The target was geranyl diphosphate 2-C-methyltransferase from Saccharopolyspora erythraea.

Target sequence: MTKSIHENGTAASVYQGSIAEYWNQEANPVNLELGEVDGYFHHHYGIGEPDWSVVEGDAATSHERTTRELHRLETWQAEFLLDHLGGVEPEHRIMDAGCGRGGSSFMAHERFGCSVEGVSLSRKQVDFANAQARERGVADKVAFHQLNMLDTGFDTASMRAIWNNESTMYVDLHDLFAEHSRLLARGGRYVTITGCYNDVYGLPSRAVSTINAHYICDIHPRSGYFRAMAANRLVPCAVVDLTEATVPYWRLRAKSPLATGIEETFIEAYTSGSFQYLLIAADRV

Starting minibinder sequence: GNLIIPIKVRVPERQLLRLIAYNDDDDDLLIDHAENLLEMLQKVQAMIENDDDDDDEDKELIKELIKEVRELLREARAAKDGDDGFRRRRRR

This is the structural model for those sequences.
Amino acid sequence: MTKSIHENGTAASVYQGSIAEYWNQEANPVNLELGEVDGYFHHHYGIGEPDWSVVEGDAATSHERTTRELHRLETWQAEFLLDHLGGVEPEHRIMDAGCGRGGSSFMAHERFGCSVEGVSLSRKQVDFANAQARERGVADKVAFHQLNMLDTGFDTASMRAIWNNESTMYVDLHDLFAEHSRLLARGGRYVTITGCYNDVYGLPSRAVSTINAHYICDIHPRSGYFRAMAANRLVPCAVVDLTEATVPYWRLRAKSPLATGIEETFIEAYTSGSFQYLLIAADRV
Amino acid sequence: GNLIIPIKVRVPERQLLRLIAYNDDDDDLLIDHAENLLEMLQKVQAMIENDDDDDDEDKELIKELIKEVRELLREARAAKDGDDGFRRRRRR
């Protein structure tokens, strides 16, 4: 039994911290390299149509061109998520659940002028993001915390909006949405972007199963999001199918020096029709 | 309780329970899922061995899950290789 024990009786919070530290020790070279383009470090995928000329042209600049274009697409994905947070004002406080190295948190503060609380289990991610907040001169408004998003310790009804950007595949959705629902003020907004499989067909496809094994995650069924939201006072107000929009990101990544070998599996999963990339926005009632 | 179950173990457990409940006759899909789950379990086993020597209960749980998945995989492969309708698939 580990000594990193009970924080308020939550066993899962201790072990989620362990797996996040494990991933950090093995490094995230794709995420780090993409973030170096402009200093906004993201831990999610991209959407939109690439300028395909970046895969052609001078070989000496091919790596830089494709890296810059991949980062543009992941920035657009983050912007699209933020477009769905609703009316966020400077006096509001919002939460980036599973914040990674903080890219979207900084973008949200720059867009809305609000306070942002980022949450990650990874000490390295949190330390990096807080150093960035100090360097950017925004540490009084943007802060990052090594906390379990299933049990954050923030006050009830203290957040105007919360988002999960590709950060739900490691947790139970009912536990996650119970904490999000507690944190959100009535009328507050929740947004997530996630891959999910269409469970009308039963088991996930072979490609989805391969993705689970690759990332040591559990991609949720599409219906699981709506069922867990309904159980936790979260009423969907938008569902956007981003599946066609994210495939070109994977095609570009597959042609780039940043390819890890999983790209064709994502393309297969999305183009088979049983795996979807969704934005879901919901109101706290 | 005082028992702490790592999230990395719970994720494979949920996937195993789904496979045990599987009742479709697509043996190739079942085999693919079982092979991928075995790969995930072996990664989790490596993480547990590297992370904390005090988790003996977790180490035993992951060993049992690997054993169950190997049995499931062996049964699924045997059912695929059978050529009569009397082969019963064993699911839990």
């Amino acid at each position: 039994m580990t000594k990193s024990i009970h924080e308020n009786g939550t066993a899962a919070s201790v072990y989620q911290g362990s797996i996040a530290e494990y991933w950090n020790q093995e490094a995230n070279p794709v995420n780090l390299e993409l973030g170096e383009v402009d200093g906004y470090f993201h831990h999610h995928y991209g959407i939109g149509e690439p300028d395909w000329s970046v895969v052609e042209g001078d070989a000496a600049t091919s790596h830089e061109r494709t890296t810059r274009e991949l980062h543009r697409l992941e920035t657009w994905q983050a912007e699209f998520l933020l477009d769905h947070l609703g009316g966020v004002e400077p006096e509001h406080r919002i939460m980036d659940a599973g914040c990674g190295r903080g890219g979207s948190s900084f973008m949200a503060h720059e867009r809305f002028g609000c306070s942002v609380e980022g949450v990650s289990l990874s000490r390295k991610q949190v330390d990096f993001a807080n150093a960035q907040a100090r360097e950017r001169g925004v540490a009084d408004k943007v802060a990052f915390h090594q906390l379990n998003m299933l049990d954050t310790g923030f006050d009830t009804a203290s957040m105007r909006a919360i988002w999960n950007n590709e950060s739900t595949m490691y947790v139970d959705l009912h536990d996650l949405f119970a904490e999000h629902s507690r944190l959100l003020a009535r009328g507050g907004r929740y947004v997530t972007i996630t891959g999910c499989y269409n469970d009308v067909y039963g088991l996930p496809s072979r490609a989805v199963s391969t993705i689970n094994a690759h990332y040591i995650c559990d991609i949720h069924p599409r219906s699981g999001y709506f069922r867990a939201m309904a159980a936790n006072r979260l009423v969907p107000c938008a569902v956007v199918d981003l599946t066609e929009a994210t495939v070109p990101y994977w095609r570009l990544r597959a042609k780039s020096p940043l390819a890890t070998g999983i790209e064709e599996t994502f393309i297969e999963a999305y183009t088979s029709g049983s795996f979807q990339y969704l934005l879901i926005a919901a109101d706290r009632v | 309780g005082n028992l702490i179950i790592p999230i990395k173990v719970r994720v494979p457990e949920r996937q195993l329970l789904r496979l045990i409940a599987y009742n479709d006759d697509d043996d190739d899909l079942l085999i693919d899922h079982a092979e991928n789950l075995l790969e995930m379990l072996q990664k989790v086993q490596a993480m547990i061995e590297n992370d904390d020597d005090d988790d003996d209960e977790d180490k035993e749980l992951i060993k049992e899950l690997i054993k169950e998945v190997r049995e499931l995989l062996r049964e699924a492969r045997a059912a695929k290789d059978g050529d009569d309708g009397f082969r019963r698939r064993r699911r839990r």

All structures and binding outcomes described here were computed, and none was measured in an experiment.

## Variant 1: N36S

N36S, in the binder's second helix, was predicted to destabilize the complex, so the starting design remained the baseline. The asparagine had rested against target S209 and hydrogen-bonded to both S209 and T210. Serine may have been too short to do the same, but the variant could not be placed reliably on the target, leaving that explanation uncertain.

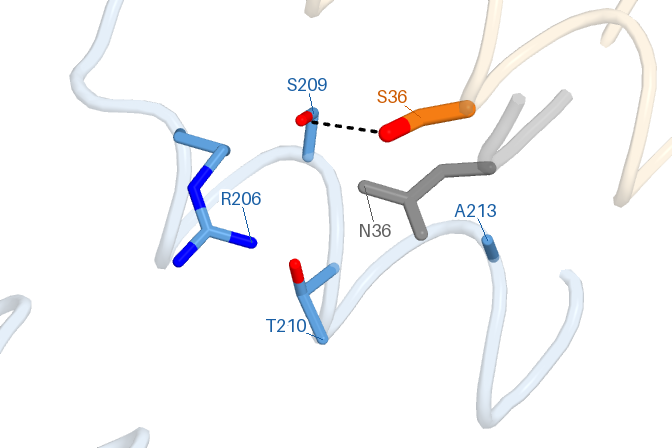
N36S is shown near target R206, S209, T210 and A213, with the old side chain in gray, the new one in orange and target residues in blue. Dashes in these pictures mark polar contacts in a single prediction; the description keeps to bonds found in a majority of the models.

## Variant 2: I5P

Predicted binding was essentially unchanged by I5P in the first helix, and the edit was not kept. The isoleucine had only grazed target Y15, and proline found no lasting partner. The binder shifted, and its I4 lost contact with target A11. Proline usually disrupts helices, but was perhaps tolerated this near the start of the chain.

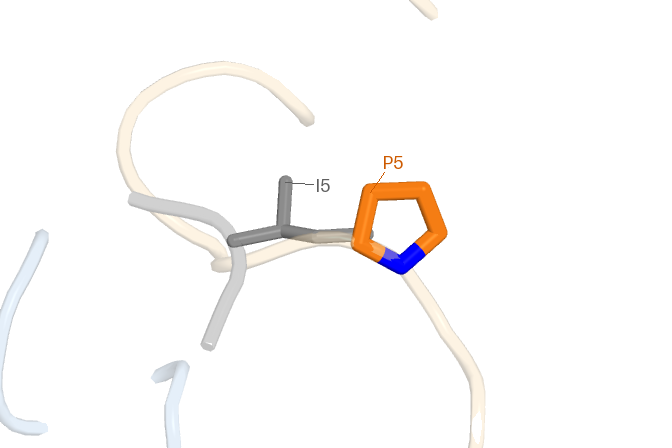
The I5P site is shown, with no target residue near enough to draw.

## Variant 3: I4S

I4S also made no clear difference to predicted binding, and the baseline stayed. This first-helix isoleucine had lain against target H6 and A11, whereas serine made no consistent contact in the shifted pose. That packing apparently contributed little.

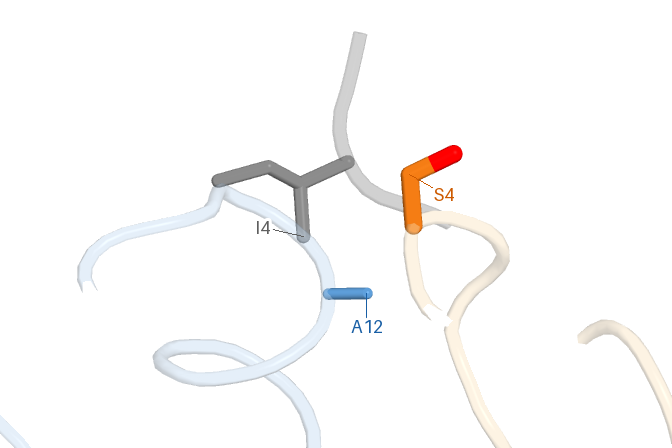
I4S is shown near target A12, with the old binder overlaid on the new pose.

## Variant 4: Q15I

Q15I was predicted to stabilize the complex and became the baseline. From the first helix, glutamine had hydrogen-bonded to target D218 and the backbone of C217. Isoleucine instead packed against D218, and the binder moved. Interface hydrogen bonds must repay the cost of stripping water from polar groups, so these may have been worth less than nonpolar packing.

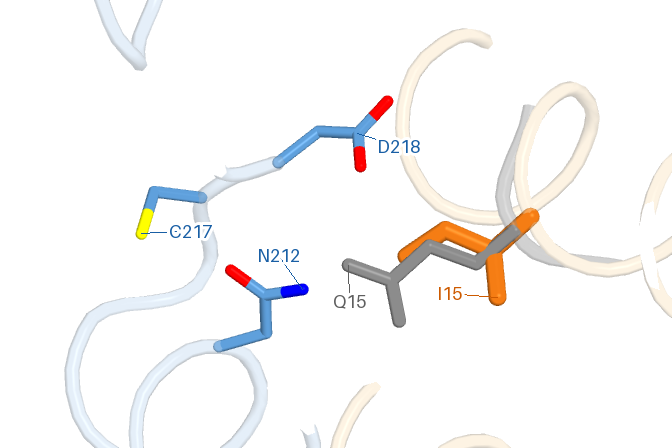
Q15I is shown beside target N212, C217 and D218.

## Variant 5: P6G

With P6G, predicted binding was stronger, and the edit joined Q15I in the baseline. Neither residue at this first-helix position touched the target consistently. The pose changed, however, bringing binder L3, I4 and I7 against target L121 while I7 left target Y15. Removing the rigid proline may have let the start of the helix settle onto this hydrophobic spot.

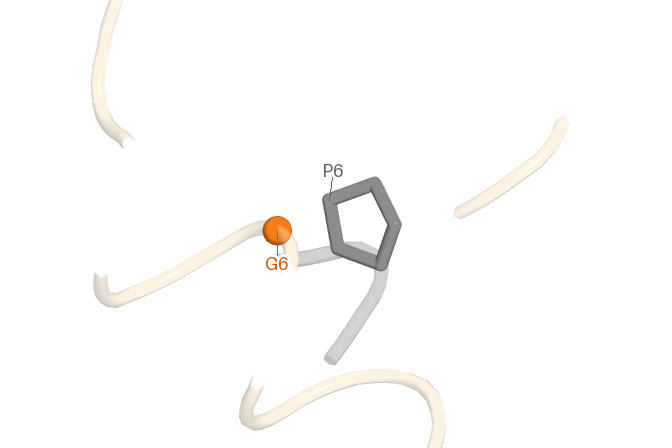
P6G is shown with the old binder overlaid on the new pose and no target residue within drawing range.

## Variant 6: K43F

K43F made predicted binding much weaker and was discarded. In the second helix, lysine had hydrogen-bonded to the backbone of target A213 and lain along I216. Phenylalanine reached target Y15, I19 and I216 but could not supply that bond. Binder K8, L29 and N36 also lost their packing against target Y170, S205 and S209, respectively. The added hydrophobic contact apparently fell well short of covering these losses.

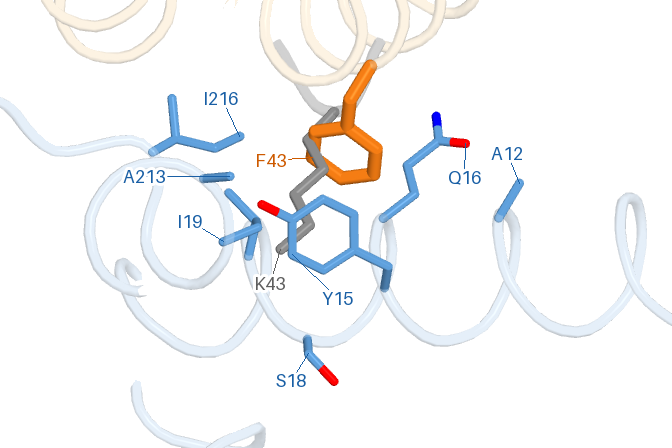
K43F is shown with nearby target residues including Y15, I19, A213 and I216.

## Variant 7: L29K

The second-helix edit L29K was predicted to destabilize the complex, so leucine stayed. It had sat against target L203 and S205. Lysine still touched L203 and added a hydrogen bond to its backbone, but no longer packed against S205. Placing a charge beside a hydrophobic side chain may have cost more than the bond returned.

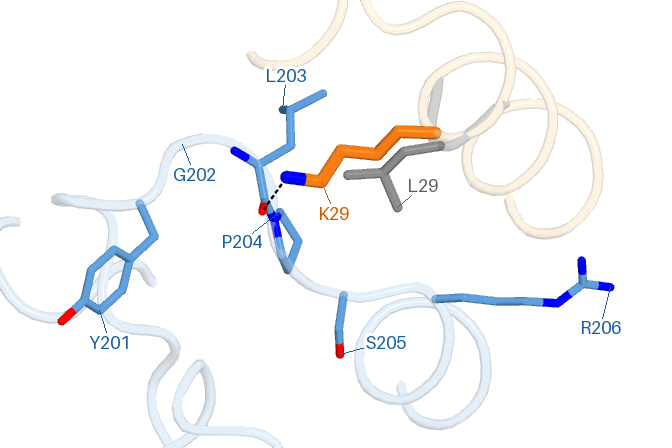
L29K is shown along the target stretch from Y201 to R206, including L203 and S205.

## Variant 8: N36Y

Predicted binding was far weaker with N36Y, and the baseline held. The baseline's asparagine had touched and hydrogen-bonded to target S209. Tyrosine spread over S209, T210 and A213 and bonded to T210 instead. The pose shifted, separating binder L29 from target S205 and binder H33 from target S209. Together with N36S, this suggested a site suited to asparagine's size and bonding geometry.

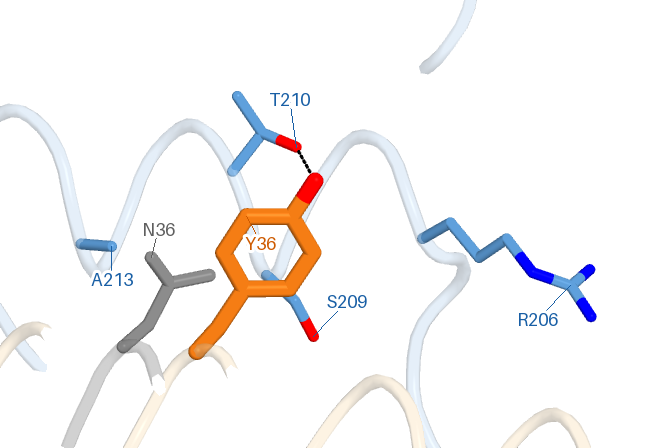
N36Y is shown with target R206, S209, T210 and A213.

## Variant 9: R14E

R14E, a charge reversal in the first helix, gave weaker predicted binding and was dropped. Arginine had formed a salt bridge with target D218, hydrogen-bonded to the Y170 backbone and leaned on V171 and D172. Glutamate kept none of this and was probably repelled by the aspartates. As the binder moved, its M47 gained contact with target I216, while its K8 lost target Y170.

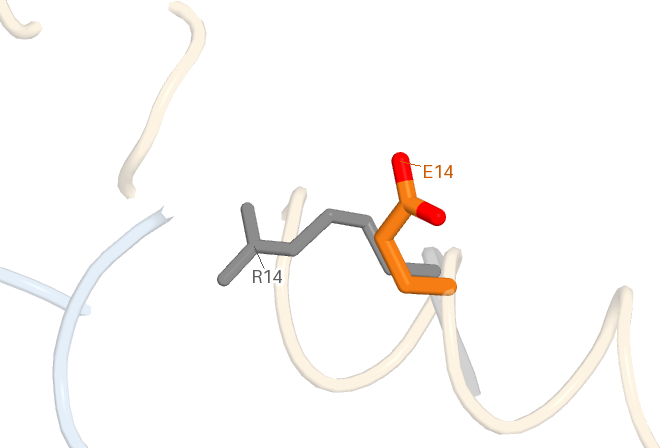
R14E is shown with the old binder superimposed on the new pose and no target residue close enough to include.

## Variant 10: K43H

K43H was predicted to destabilize the complex severely and was not adopted. Histidine only brushed target S18, I19 and I216, without lysine's bond to the A213 backbone. Binder L29, N36 and M40 also lost packing against target S205, S209 and A213, respectively. Both rings tried here fared badly, suggesting that the site favored a long, flexible chain ending in a hydrogen-bond donor.

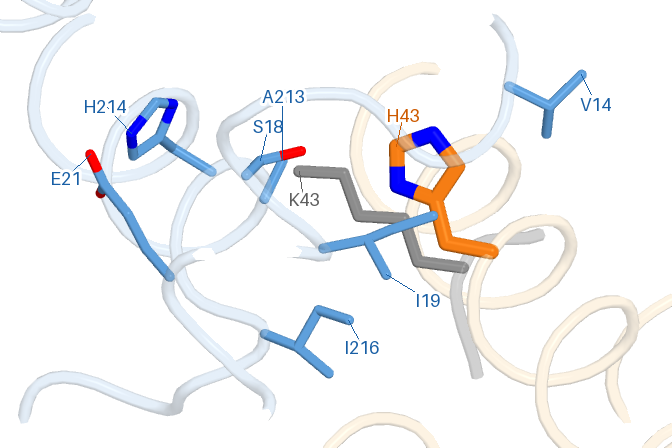
K43H is shown among target residues including S18, I19, A213 and I216.

## Variant 11: R18N

R18N weakened predicted binding, so the first helix kept this arginine too. Its salt bridge with target D218 disappeared, and asparagine made no persistent contact. In the altered pose, binder L3 reached target N148, but binder I7 left target L121, and binder R14 lost its hold on target Y170 and V171. R18 may therefore have helped position the helix as well as pairing with the acid.

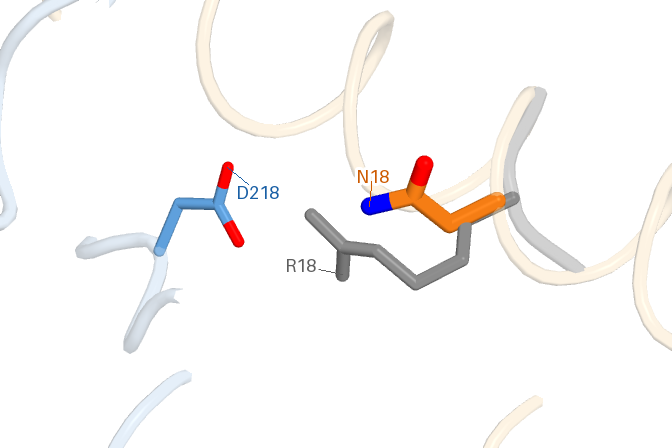
R18N is shown near target D218, with the old binder overlaid on the new pose.

## Variant 12: I15N

Predicted binding became much weaker with I15N, and isoleucine was retained. It had packed against target D218, which asparagine scarcely reached. The binder shifted, and its K8 lost packing against target Y170 and I216. With both glutamine and asparagine faring worse than isoleucine, the position seemed to prefer nonpolar bulk to an amide, even beside an acid.

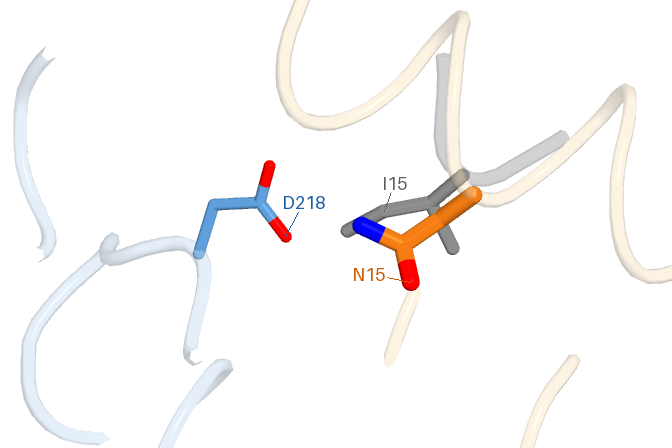
I15N is shown beside target D218, with the old binder superimposed on the new pose.

## Variant 13: Q42G

Q42G, in the second helix, was predicted to stabilize the complex and entered the baseline alongside Q15I and P6G. Glutamine had made no regular contact, and glycine only skimmed target Y15. The contacts did not explain the gain, and since glycine generally disfavors helices, the result offered no broad rule.

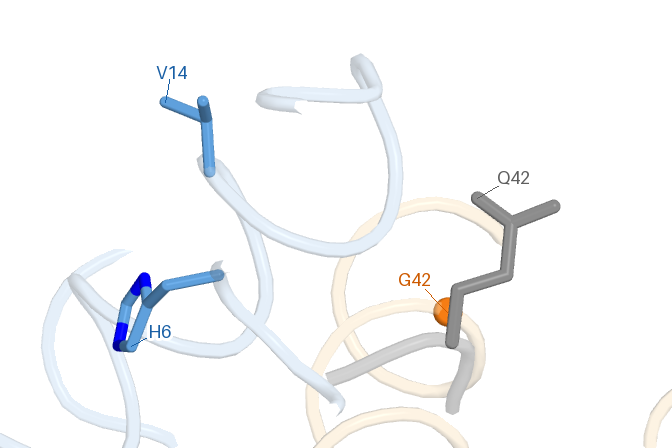
Q42G is shown with target H6 and V14.

## Variant 14: D81A

D81A left predicted binding about the same and was not carried forward. Neither aspartate nor alanine engaged the target steadily from this third-helix position. Binder A46 picked up a contact with target I19, without evident benefit.

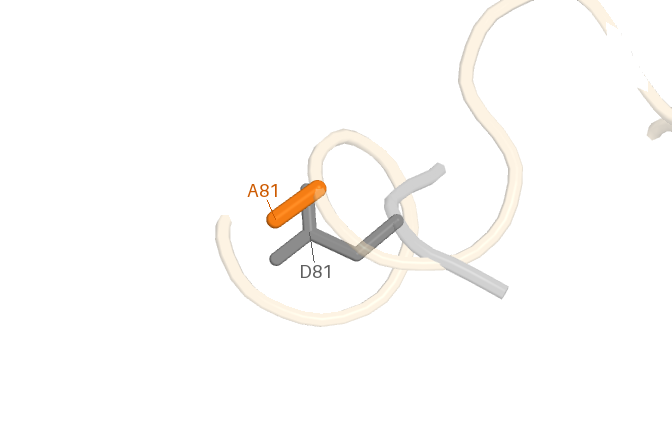
The D81A site is shown, with no target residue close enough to appear.

## Variant 15: H33Y

H33Y was predicted to destabilize the complex greatly, leaving the baseline in place. The second-helix histidine had nestled against target L203, P204 and S209 and hydrogen-bonded to the P204 backbone. Tyrosine still touched P204 and S209 but lost the bond and the L203 contact. Its larger ring probably could not put a donor where histidine had.

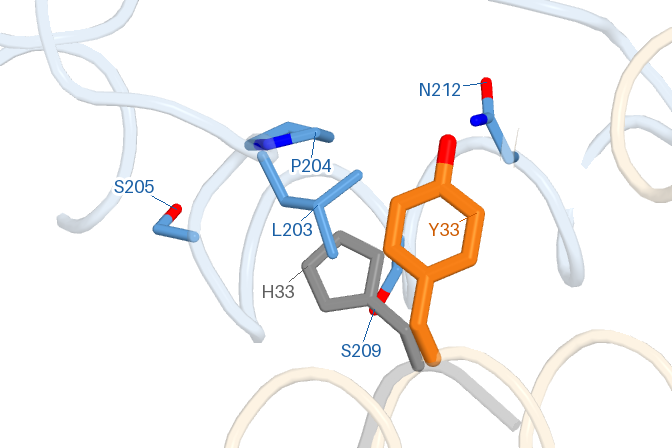
H33Y is shown with target L203, P204, S205, S209 and N212.

## Variant 16: Y22R

Y22R, in a binder loop, gave far weaker predicted binding and was rejected. Tyrosine had rested on target L203. A charged side chain plausibly suited that hydrophobic spot poorly, but the variant yielded no trustworthy pose from which to read new contacts.

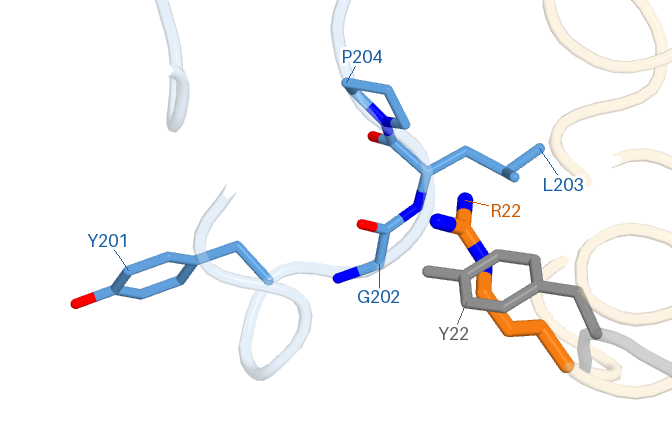
Y22R is shown near target Y201, G202, L203 and P204, with the variant overlaid on the earlier design's pose.

## The final design and what the predictions favored

The best design carried P6G, Q15I and Q42G. Its predicted binding was far stronger than that of the starting design, and its interface was modelled with confidence.

Final sequence: GNLIIGIKVRVPERILLRLIAYNDDDDDLLIDHAENLLEMLGKVQAMIENDDDDDDEDKELIKELIKEVRELLREARAAKDGDDGFRRRRRR

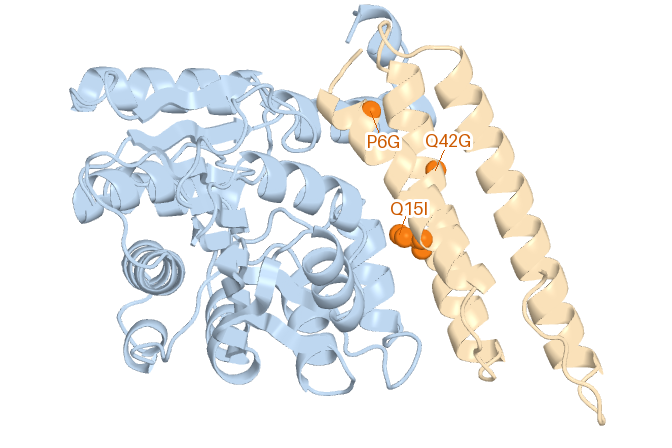
The whole final complex is shown with the target in pale blue, the binder in pale orange and the side chains that differ from the start as orange spheres.

Around target D218, the predictions favored arginines at binder positions 14 and 18 for salt bridges, with a nonpolar isoleucine at 15. Glycine was preferred to proline at binder position 6, possibly because it let L3, I4 and I7 gather on target L121.

Target L203 was covered by binder L19, Y22, L29 and H33, and the predictions favored keeping hydrophobic or aromatic side chains there. Along the second helix, they favored hydrogen-bonding residues of a particular reach: binder H33 for the target P204 backbone, N36 for target S209, and K43 for the target A213 backbone. Binder M40, V44 and M47 added nonpolar contact around target I216, I19 and W23, though no edit tested them.

The changes to avoid, by these predictions, were removing positive charge near target D218, putting an amide at binder position 15, adding charge beside target L203, and altering the size or shape of binder residues 33, 36 and 43, even when a larger ring touched more of the target.